Target, a Tram-like protein from an unclassified Campylobacter: MNTLNKGINMLNFTNMNYIDLKAFTKKKTIFCALNSNAFCMSYEGKNRFLQKDGLALLSLQEELYKTFNLKQKLRYFFIKNALCSKAKTILEEKGFICSYVI

Starting antibody Fv, with heavy (HC) and light (LC) chains each numbered sequentially: VH: QVQLVQSGAEVKKPGSSVKVSCKASGYNFTTYETHWVRQAPGQGLEWMGVILPNDGSTDYNQRFKGRVTITADESTSTAYMELSSLRSEDTAVYYCARSTIVSYYFDYWGQGTLVTVSS VL: DIVMTQTPLSLSVTPGQPASISCRSSRSVDDDGYLRAVHWYLQKPGQSPQLLIYKVPYREIGVPDRFSGSGSGTDFTLKISRVEAEDVGVYYCSQDDDTSSTFGQGTKLEIK

Folding the sequences together gives this model.
């Protein structure tokens, strides 16, 4: 949650609604919030974020858009740990803006 | 438009092998998993296994005890299922189906491939 | 080793009347370290299965709202509020986890 909130604050996003991900993933290191314009996700884990993690994140995002009929065109991924270049590439190819947060 | 198109029907003798193909189109083949499910005549659905084409990782239904091998070719967006040491009870329609990486529910299915095992 | 048990195995319904199909799992969606969910499919005569409900209670895109899924733990129900002729076929529930999927034995729905 810290990484998500820091990214949201850094970009001055307001009126964020947090999504409970319990029904969609057992990962406790992934968090999600959105408003009318932006869809934001974060990784709170300590391990390097690998390509497989990126693929799983994309699957999760697509399922959330389908289930809740989401339309946000701006998609952000906030991370403070090492992000593998292959993971960054696949996320950016799908329109995520990857942002490091201190 | 998502589409899964399978290879044609096969007639096989006991003890031989069959390899069924499933060509995907209309979506990113590496973003989804591809499953195989079979249905014997007049029977229900039986899950056989799954592949993630990105890294070739698989999971199999233990009931097949190593007789099934699932592979994928990213360059042709095609998954394959090979079943060896065929028996008459392997006569079935074999389906490919896709799921998300995070959950095994099957939103799109191939048309099915009838495999008949007879002497 | 999950077993999904459907009742009834066969159902004959007058058009316009409701129908209800039960699915019971030998393993609760809440009982272990795996994310588990129940899904429902319809296989119309001569066709491949089609998804109706995923991760009960969510309805697949394009599925009419007369179909609904409910339940938790080990007990799940598919309801059709008003059966139509196009609803004929075999209904399957399934349960998944991170590594496998298991189907119920099927429920054949016919029109009287």
């Amino acid at each position: 949650m810290n990484t998500l909130n820091k990214g949201i604050n850094m970009l001055n996003f307001t009126n964020m609604n947090y999504i409970d991900l319990k029904a969609f993933t057992k990962k406790k290191t992934i968090f999600c919030a959105l408003n009318s314009n932006a869809f934001c996700m974060s990784y709170e884990g300590k391990n390097r974020f690998l390509q497989k993690d990126g693929l799983a994140l994309l699957s999760l995002q697509e399922e959330l858009y389908k289930t809740f009929n989401l339309k946000q065109k701006l998609r952000y991924f906030f991370i403070k740990n090492a992000l593998c270049s292959k993971a960054k590439t696949i996320l950016e190819e799908k329109g995520f803006i990857c942002s490091y947060v201190i | 438009q998502v589409q899964l198109v399978q290879s044609g029907a096969e007639v096989k003798k006991p003890g031989s092998s069959v390899k069924v193909s499933c060509k995907a189109s209309g979506y990113n083949f590496t973003t989804y998993e591809t499953h195989w499910v079979r249905q014997a005549p007049g029977q229900g659905l039986e899950w056989m296994g799954v592949i993630l084409p990105n890294d070739g990782s698989t999971d199999y239904n233990q009931r097949f005890k190593g007789r099934v091998t699932i592979t994928a070719d990213e360059s042709t967006s095609t998954a394959y299922m090979e079943l060896s040491s065929l028996r008459s009870e392997d006569t079935a329609v074999y389906y490919c189906a896709r799921s998300t990486i995070v959950s095994y529910y099957f939103d799109y299915w191939g048309q099915g491939t009838l495999v008949t095992v007879s002497s | 080793d999950i077993v999904m048990t459907q009742t009834p195995l066969s159902l004959s319904v007058t058009p316009g009347q409701p129908a209800s199909i039960s699915c019971r799992s030998s393993r609760s969606v809440d009982d272990d370290g795996y994310l588990r969910a129940v899904h429902w499919y319809l296989q119309k005569p001569g066709q491949s299965p089609q998804l109706l409900i995923y991760k009960v209670p969510y309805r697949e895109i394009g599925v009419p709202d007369r179909f609904s899924g409910s339940g938790s733990g080990t007990d799940f129900t598919l309801k059709i509020s008003r059966v139509e002729a196009e609803d004929v076929g075999v209904y399957y529930c399934s349960q998944d986890d991170d590594t496998s999927s298991t189907f119920g034995q099927g429920t054949k729905l016919e029109i009287k």

All structures and binding effects described here were predicted by computation, and none was measured.

The first variant combined HC D55W and HC V102Y and ranked far below the starting template. HC D55 had formed a salt bridge with target K52, while HC V102 had grazed target F24, A56, S59, L60 and E63. The variant could not be placed reliably on the target, so lost charge pairing and crowding by the large rings were only possible explanations.

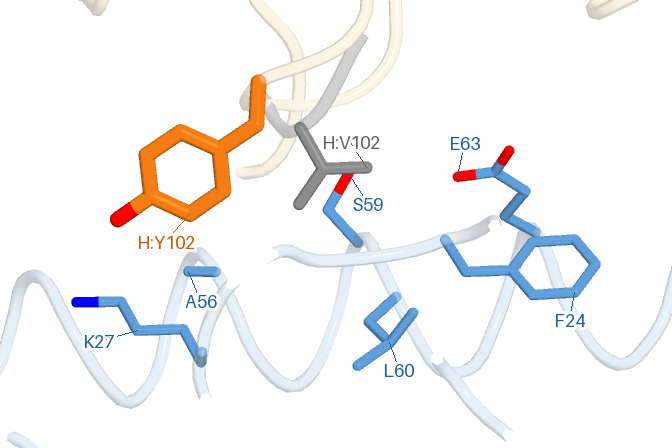
HC V102Y is shown near target F24, S59, L60 and E63, with the old side chain gray, the new one orange and target residues blue. Here and below, any dashes link polar atoms that lie close in one sampled model; the description keeps to bonds found in a majority of the models.

With HC D107P and LC E60Y, predicted affinity decreased sharply. HC D107 had lain at the edge of target K66, and LC E60 had formed a salt bridge with it. No dependable complex emerged, but removing both acids near this lysine, or straining CDR-H3 with proline, may have been responsible. The template was unchanged.

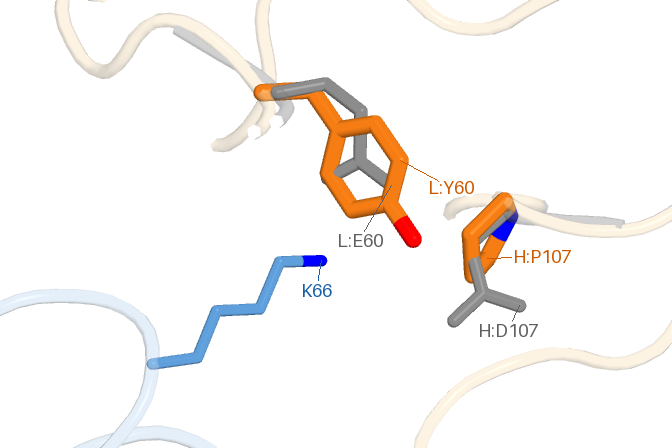
LC E60Y and HC D107P are overlaid on the template's pose beside target K66.

A variant carrying HC N28T, HC T100L and LC G33D ranked far higher and became the template. In CDR-H3, threonine had only brushed target S59 and E63, whereas leucine rested against E62 and E63, plausibly covering the nonpolar stems of these glutamates. HC T28 turned a marginal contact with target K94 into a hydrogen bond. LC D33 found no lasting partner, and HC D55 lost its salt bridge to target K52. The gain could not be assigned to one mutation.

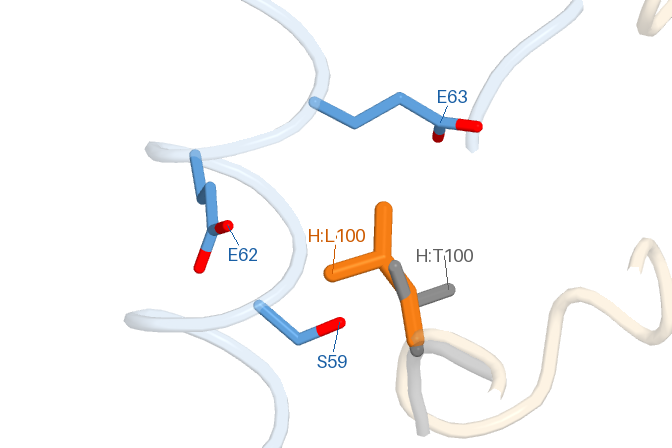
HC T100L is shown with target S59, E62 and E63.

HC T31E, HC N54Y and HC V102T together were expected to enhance affinity, and all were carried forward. At HC 31, contact with target L55 gave way to a salt bridge with K94, which lost its hydrogen bond to HC T28. The tyrosine in CDR-H2 spread across target Q51, K52 and L55, where asparagine had reached only L55, and HC D55 regained its salt bridge. Neither residue at HC 102 made a steady contact. Charge pairing and broader coverage of the helix probably contributed.

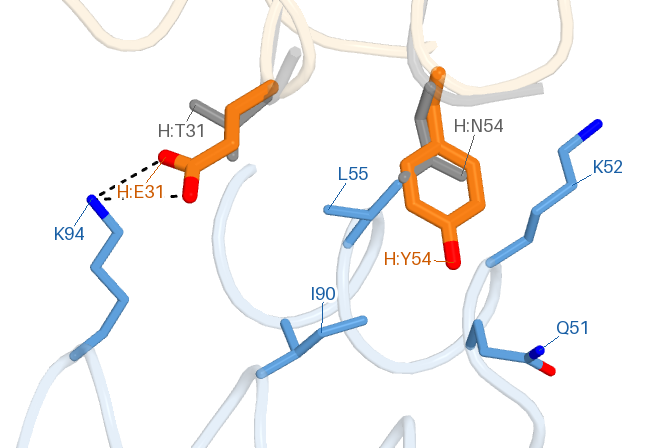
HC N54Y and HC T31E appear with target Q51, K52, L55 and K94.

Introducing LC V56I, LC E60D and LC S101V left predicted affinity about the same, and the template was retained. The shorter acid at LC 60 still paired with target K66, suggesting that charge mattered more than reach. The other two positions had no persistent target contact before or after mutation.

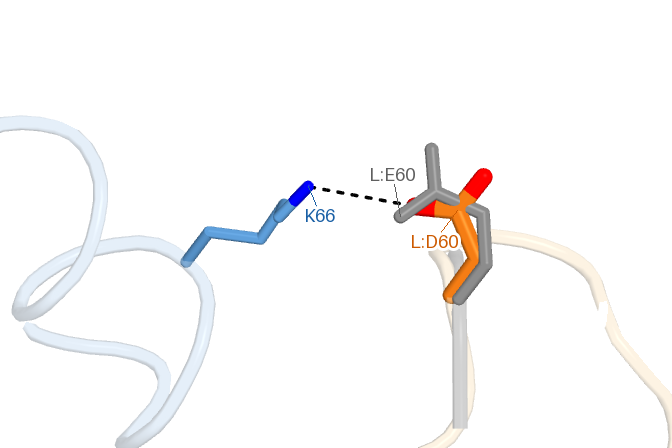
LC E60D is shown beside target K66.

The combination of HC T30I, LC K55D and LC I61D was predicted to bind far worse. LC K55 had formed a salt bridge with target E63 and a hydrogen bond to the A23 backbone, LC I61 had leaned on target K66, and HC T30 had lacked a steady partner. The new contacts were uncertain, but aspartate at LC 55 could not donate that hydrogen bond and would probably repel the glutamate.

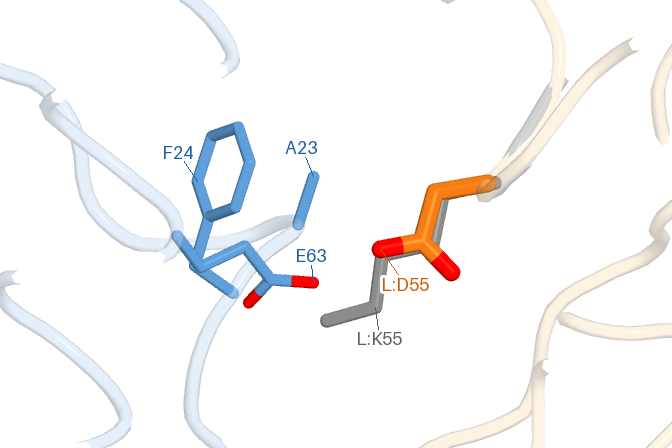
LC K55D is overlaid on the template's pose near target A23, F24 and E63.

Pairing HC L100K with LC L35D produced a variant that ranked far lower. Its binding pose changed: the lysine formed a salt bridge with target E63, while the aspartate met target K28 and shared a backbone hydrogen bond with K26. These interactions apparently failed to compensate for the lost packing of HC L100 against target E62 and E63 and of LC L35 against the target loop at F24 and T25.

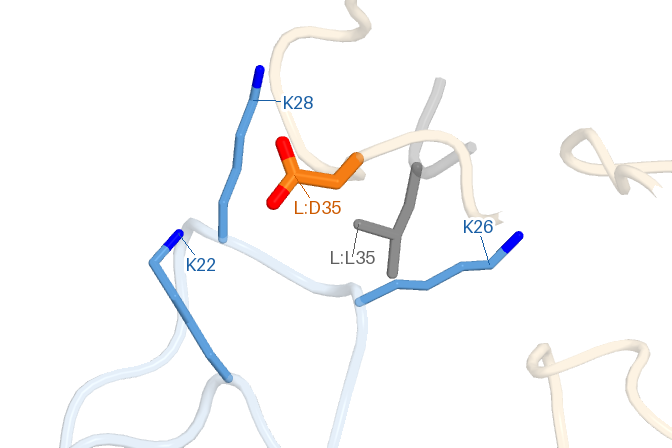
LC L35D is shown near target K22, K26 and K28, with the template laid onto the new pose.

HC Y105K with LC Y54F was expected to reduce affinity greatly. Both tyrosines had combined packing with hydrogen bonding, HC Y105 at target E63 and LC Y54 at target T67, with the latter also lying against K66. The modelling gave no trustworthy arrangement, although the loss of both hydroxyl groups and one ring offered a plausible cause.

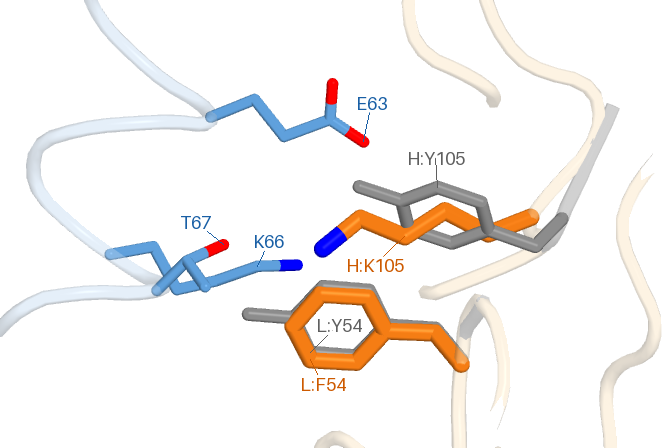
LC Y54F and HC Y105K are overlaid on the template's pose with target E63, K66 and T67.

Predicted affinity decreased with HC S57M and LC Y58L. The CDR-L2 tyrosine had spanned target F24 and T67, but leucine reached only T67, suggesting that a broad ring helped to bridge loop and helix. HC 57 remained on the fringe of target K52. Packing was also lost between HC D55 and target K52, and between HC I101 and target S59.

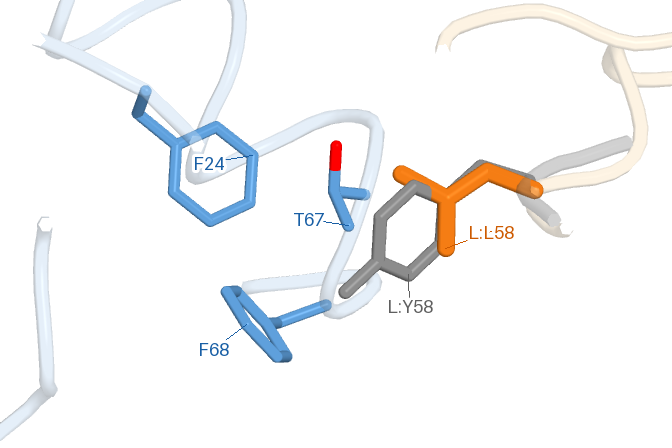
LC Y58L appears with target F24, T67 and F68.

The variant bearing HC L100M, HC Y105Q and LC Y54F ranked far below the template. Methionine kept leucine's contacts and added target K66. Glutamine abandoned target E63 for a hydrogen bond to K66, and phenylalanine preserved packing but lost the hydrogen bond to target T67. Elsewhere, contacts were gained at target S59 and K26 and lost at F24, K52 and K66. The result again suggested a role for the tyrosines without isolating either.

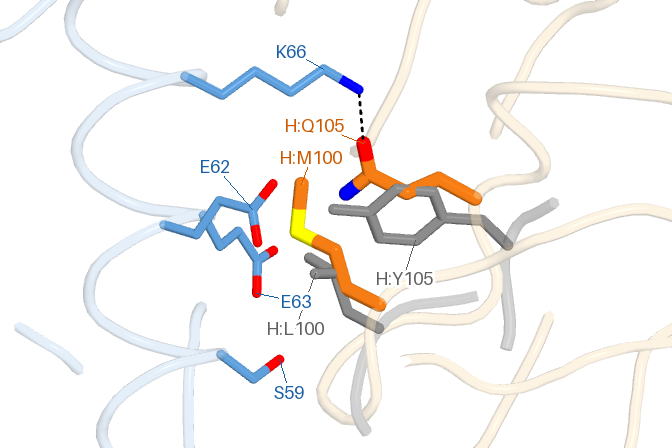
HC L100M and HC Y105Q are shown with target S59, E62, E63 and K66.

HC L100V, HC I101T and LC Y58F were together predicted to bind much worse. Valine no longer covered target E62 and E63, and threonine exchanged packing against target L55 and S59 for an additional hydrogen bond to S59. Phenylalanine retained the contacts with target F24 and T67. Reduced nonpolar coverage by CDR-H3 was therefore the likelier cause, which new light-chain contacts with target K26 did not offset.

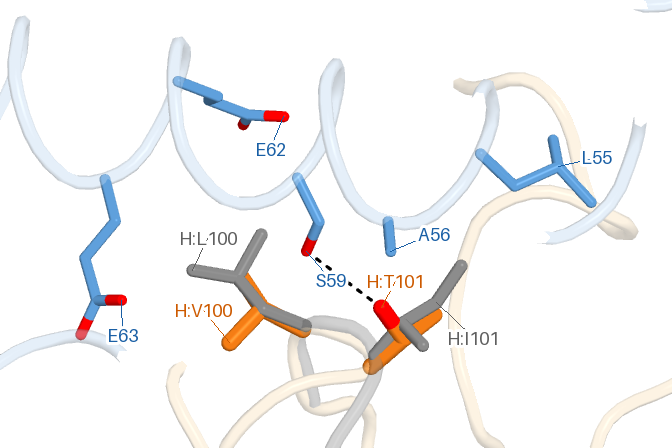
HC I101T and HC L100V appear beside target L55, S59, E62 and E63.

A large decrease in predicted affinity followed HC Y105P, LC L35I and LC Y54M. The replaced tyrosines had hydrogen-bonded to target E63 and T67, and the leucine had nestled against target F24 and T25. Proline and methionine could not reproduce those side-chain bonds, but without a credible structure the effects of lost bonding and altered shape remained unresolved.

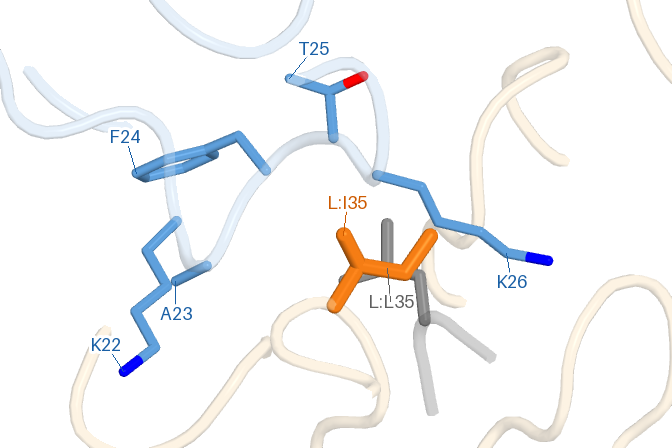
LC L35I is shown alongside target residues K22 to K26.

With HC E33Y and HC I101M, predicted affinity increased, and this variant became the template. Methionine preserved isoleucine's packing against target L55 and S59 and the backbone hydrogen bond to S59, while also reaching K52 and A56. Its long, flexible side chain seemed suited to successive turns of the helix. HC 33 made no steady target contact in either form, though an indirect contribution was possible. HC T28 recovered its hydrogen bond to target K94, and HC L52 and HC T102 gained packing against target K52 and E63, respectively.

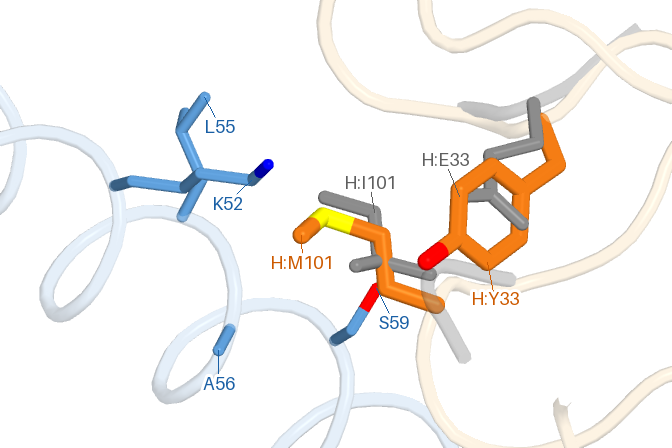
HC I101M and HC E33Y appear with target K52, L55, A56 and S59.

The pair HC L100T and HC T102I ranked lower. Restoring threonine at HC 100 left only glancing contacts where leucine had covered target S59, E62 and E63. Isoleucine at HC 102 maintained packing against target S59, L60 and E63 but lacked the hydroxyl that had bonded to E63. Either loss could have mattered, as could the reduced contact of LC Y54 with target T67 and of HC L52 with target K52.

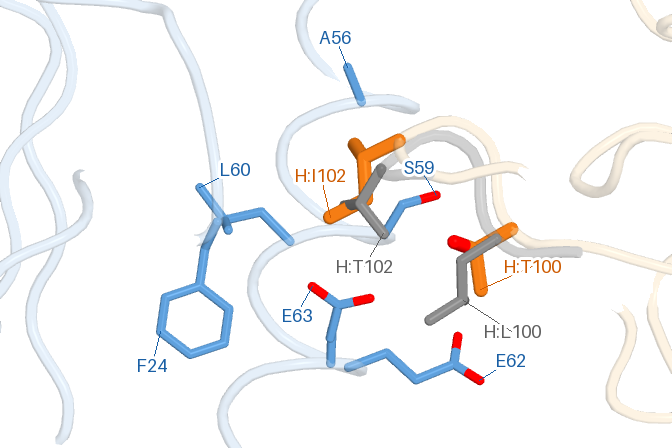
HC T102I and HC L100T are shown near target S59, L60, E62 and E63.

HC L100K combined with LC L35Q was expected to reduce affinity severely. The heavy-chain leucine had covered target S59, E62 and E63, and the light-chain leucine target A23, F24 and T25. No reliable binding geometry was obtained, but the outcome echoed the earlier polar replacements of this pair, suggesting that at least one site favored a nonpolar side chain.

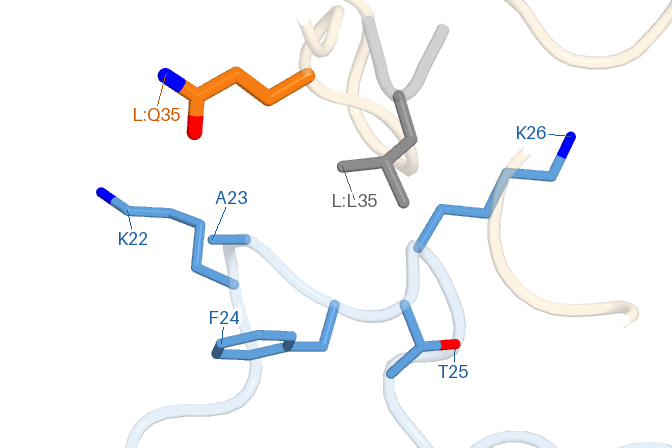
LC L35Q is overlaid on the template's pose beside target residues K22 to K26.

A variant with HC L100F, HC Y105H and LC I61D was predicted to bind far worse. Phenylalanine lay against target E62, E63 and K66 but gave up S59. Histidine lost the hydrogen bond and most contact with target E63, while aspartate scarcely reached target K66 despite its complementary charge. HC E31 also came close to the like-charged target E62. The penalty thus seemed to be spread over several sites.

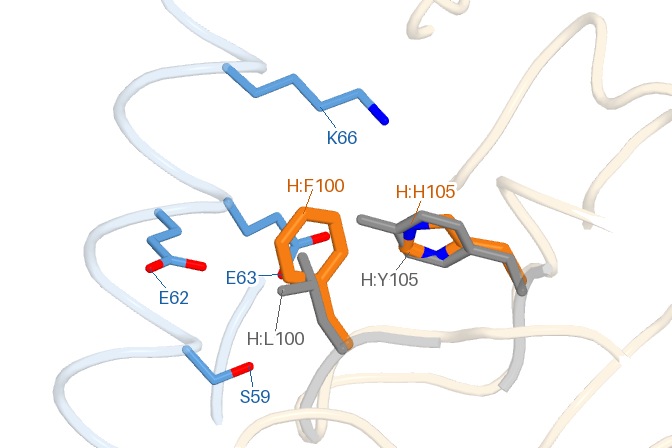
HC L100F and HC Y105H appear with target S59, E62, E63 and K66.

HC Y54S, LC Y54R and LC Y58I together ranked far lower. Serine lost the hydrogen bond and packing at target Q51 and only skimmed L55, while isoleucine lost target F24 and hardly reached T67. Arginine kept a hydrogen bond to target T67 and paired with E63, but sat near the positive K66, and LC K55 lost its own salt bridge to target E63. Aromatic coverage had apparently been surrendered for no net gain in charge pairing.

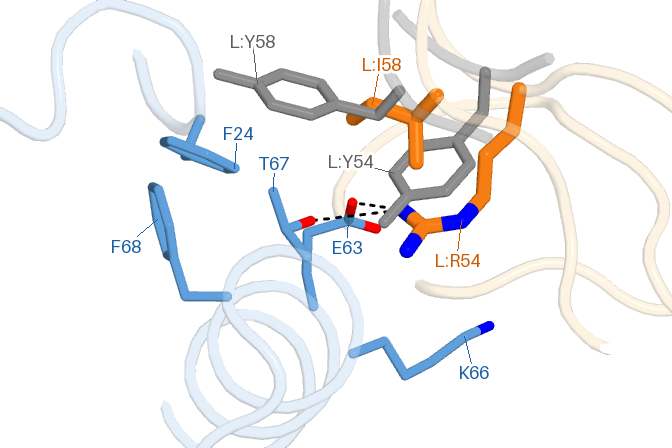
LC Y54R and LC Y58I are shown with target F24, E63, K66 and T67.

The best design overall carried HC N28T, T31E, E33Y, N54Y, T100L, I101M and V102T, together with LC G33D. It ranked far higher than the starting antibody, and its interface was predicted with confidence.

Its sequence was: VH: QVQLVQSGAEVKKPGSSVKVSCKASGYTFTEYYTHWVRQAPGQGLEWMGVILPYDGSTDYNQRFKGRVTITADESTSTAYMELSSLRSEDTAVYYCARSLMTSYYFDYWGQGTLVTVSS VL: DIVMTQTPLSLSVTPGQPASISCRSSRSVDDDDYLRAVHWYLQKPGQSPQLLIYKVPYREIGVPDRFSGSGSGTDFTLKISRVEAEDVGVYYCSQDDDTSSTFGQGTKLEIK

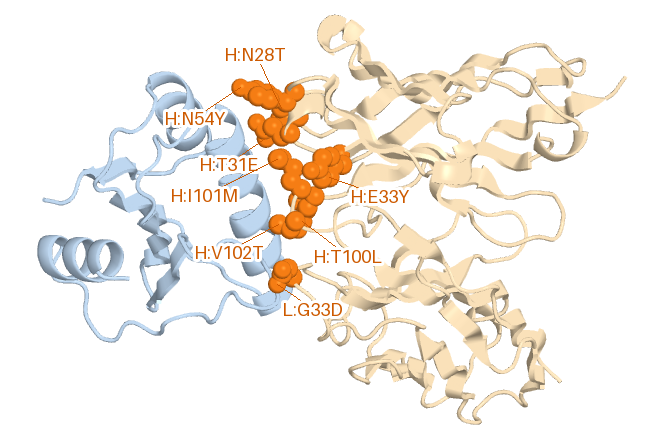
The whole complex is shown with the target pale blue, the antibody pale orange and side chains differing from the start as orange spheres.

The predictions favored a binder whose CDR-H3 covered the target helix from K52 to E63, with nonpolar leucine at HC 100 and methionine at HC 101. Target E63 was a focal point, receiving hydrogen bonds from HC T102 and HC Y105 and a salt bridge from LC K55. Tyrosines at HC 54 and LC 54 combined packing with hydrogen bonds to target Q51 and T67, while leucine at LC 35 and an aromatic ring at LC 58 covered target F24. Around this core, acids at HC 31, HC 55, LC 60 and LC 98 met target K94, K52, K66 and K26, respectively, and either acid appeared to serve at LC 60.

Because mutations came in groups, these individual preferences remained inferences. The predictions disfavored variants that shortened HC L100, made it and LC L35 polar, replaced the interface tyrosines, or removed or reversed a paired charge. A new salt bridge or hydrogen bond generally did not rescue a variant that had lost packing at the core.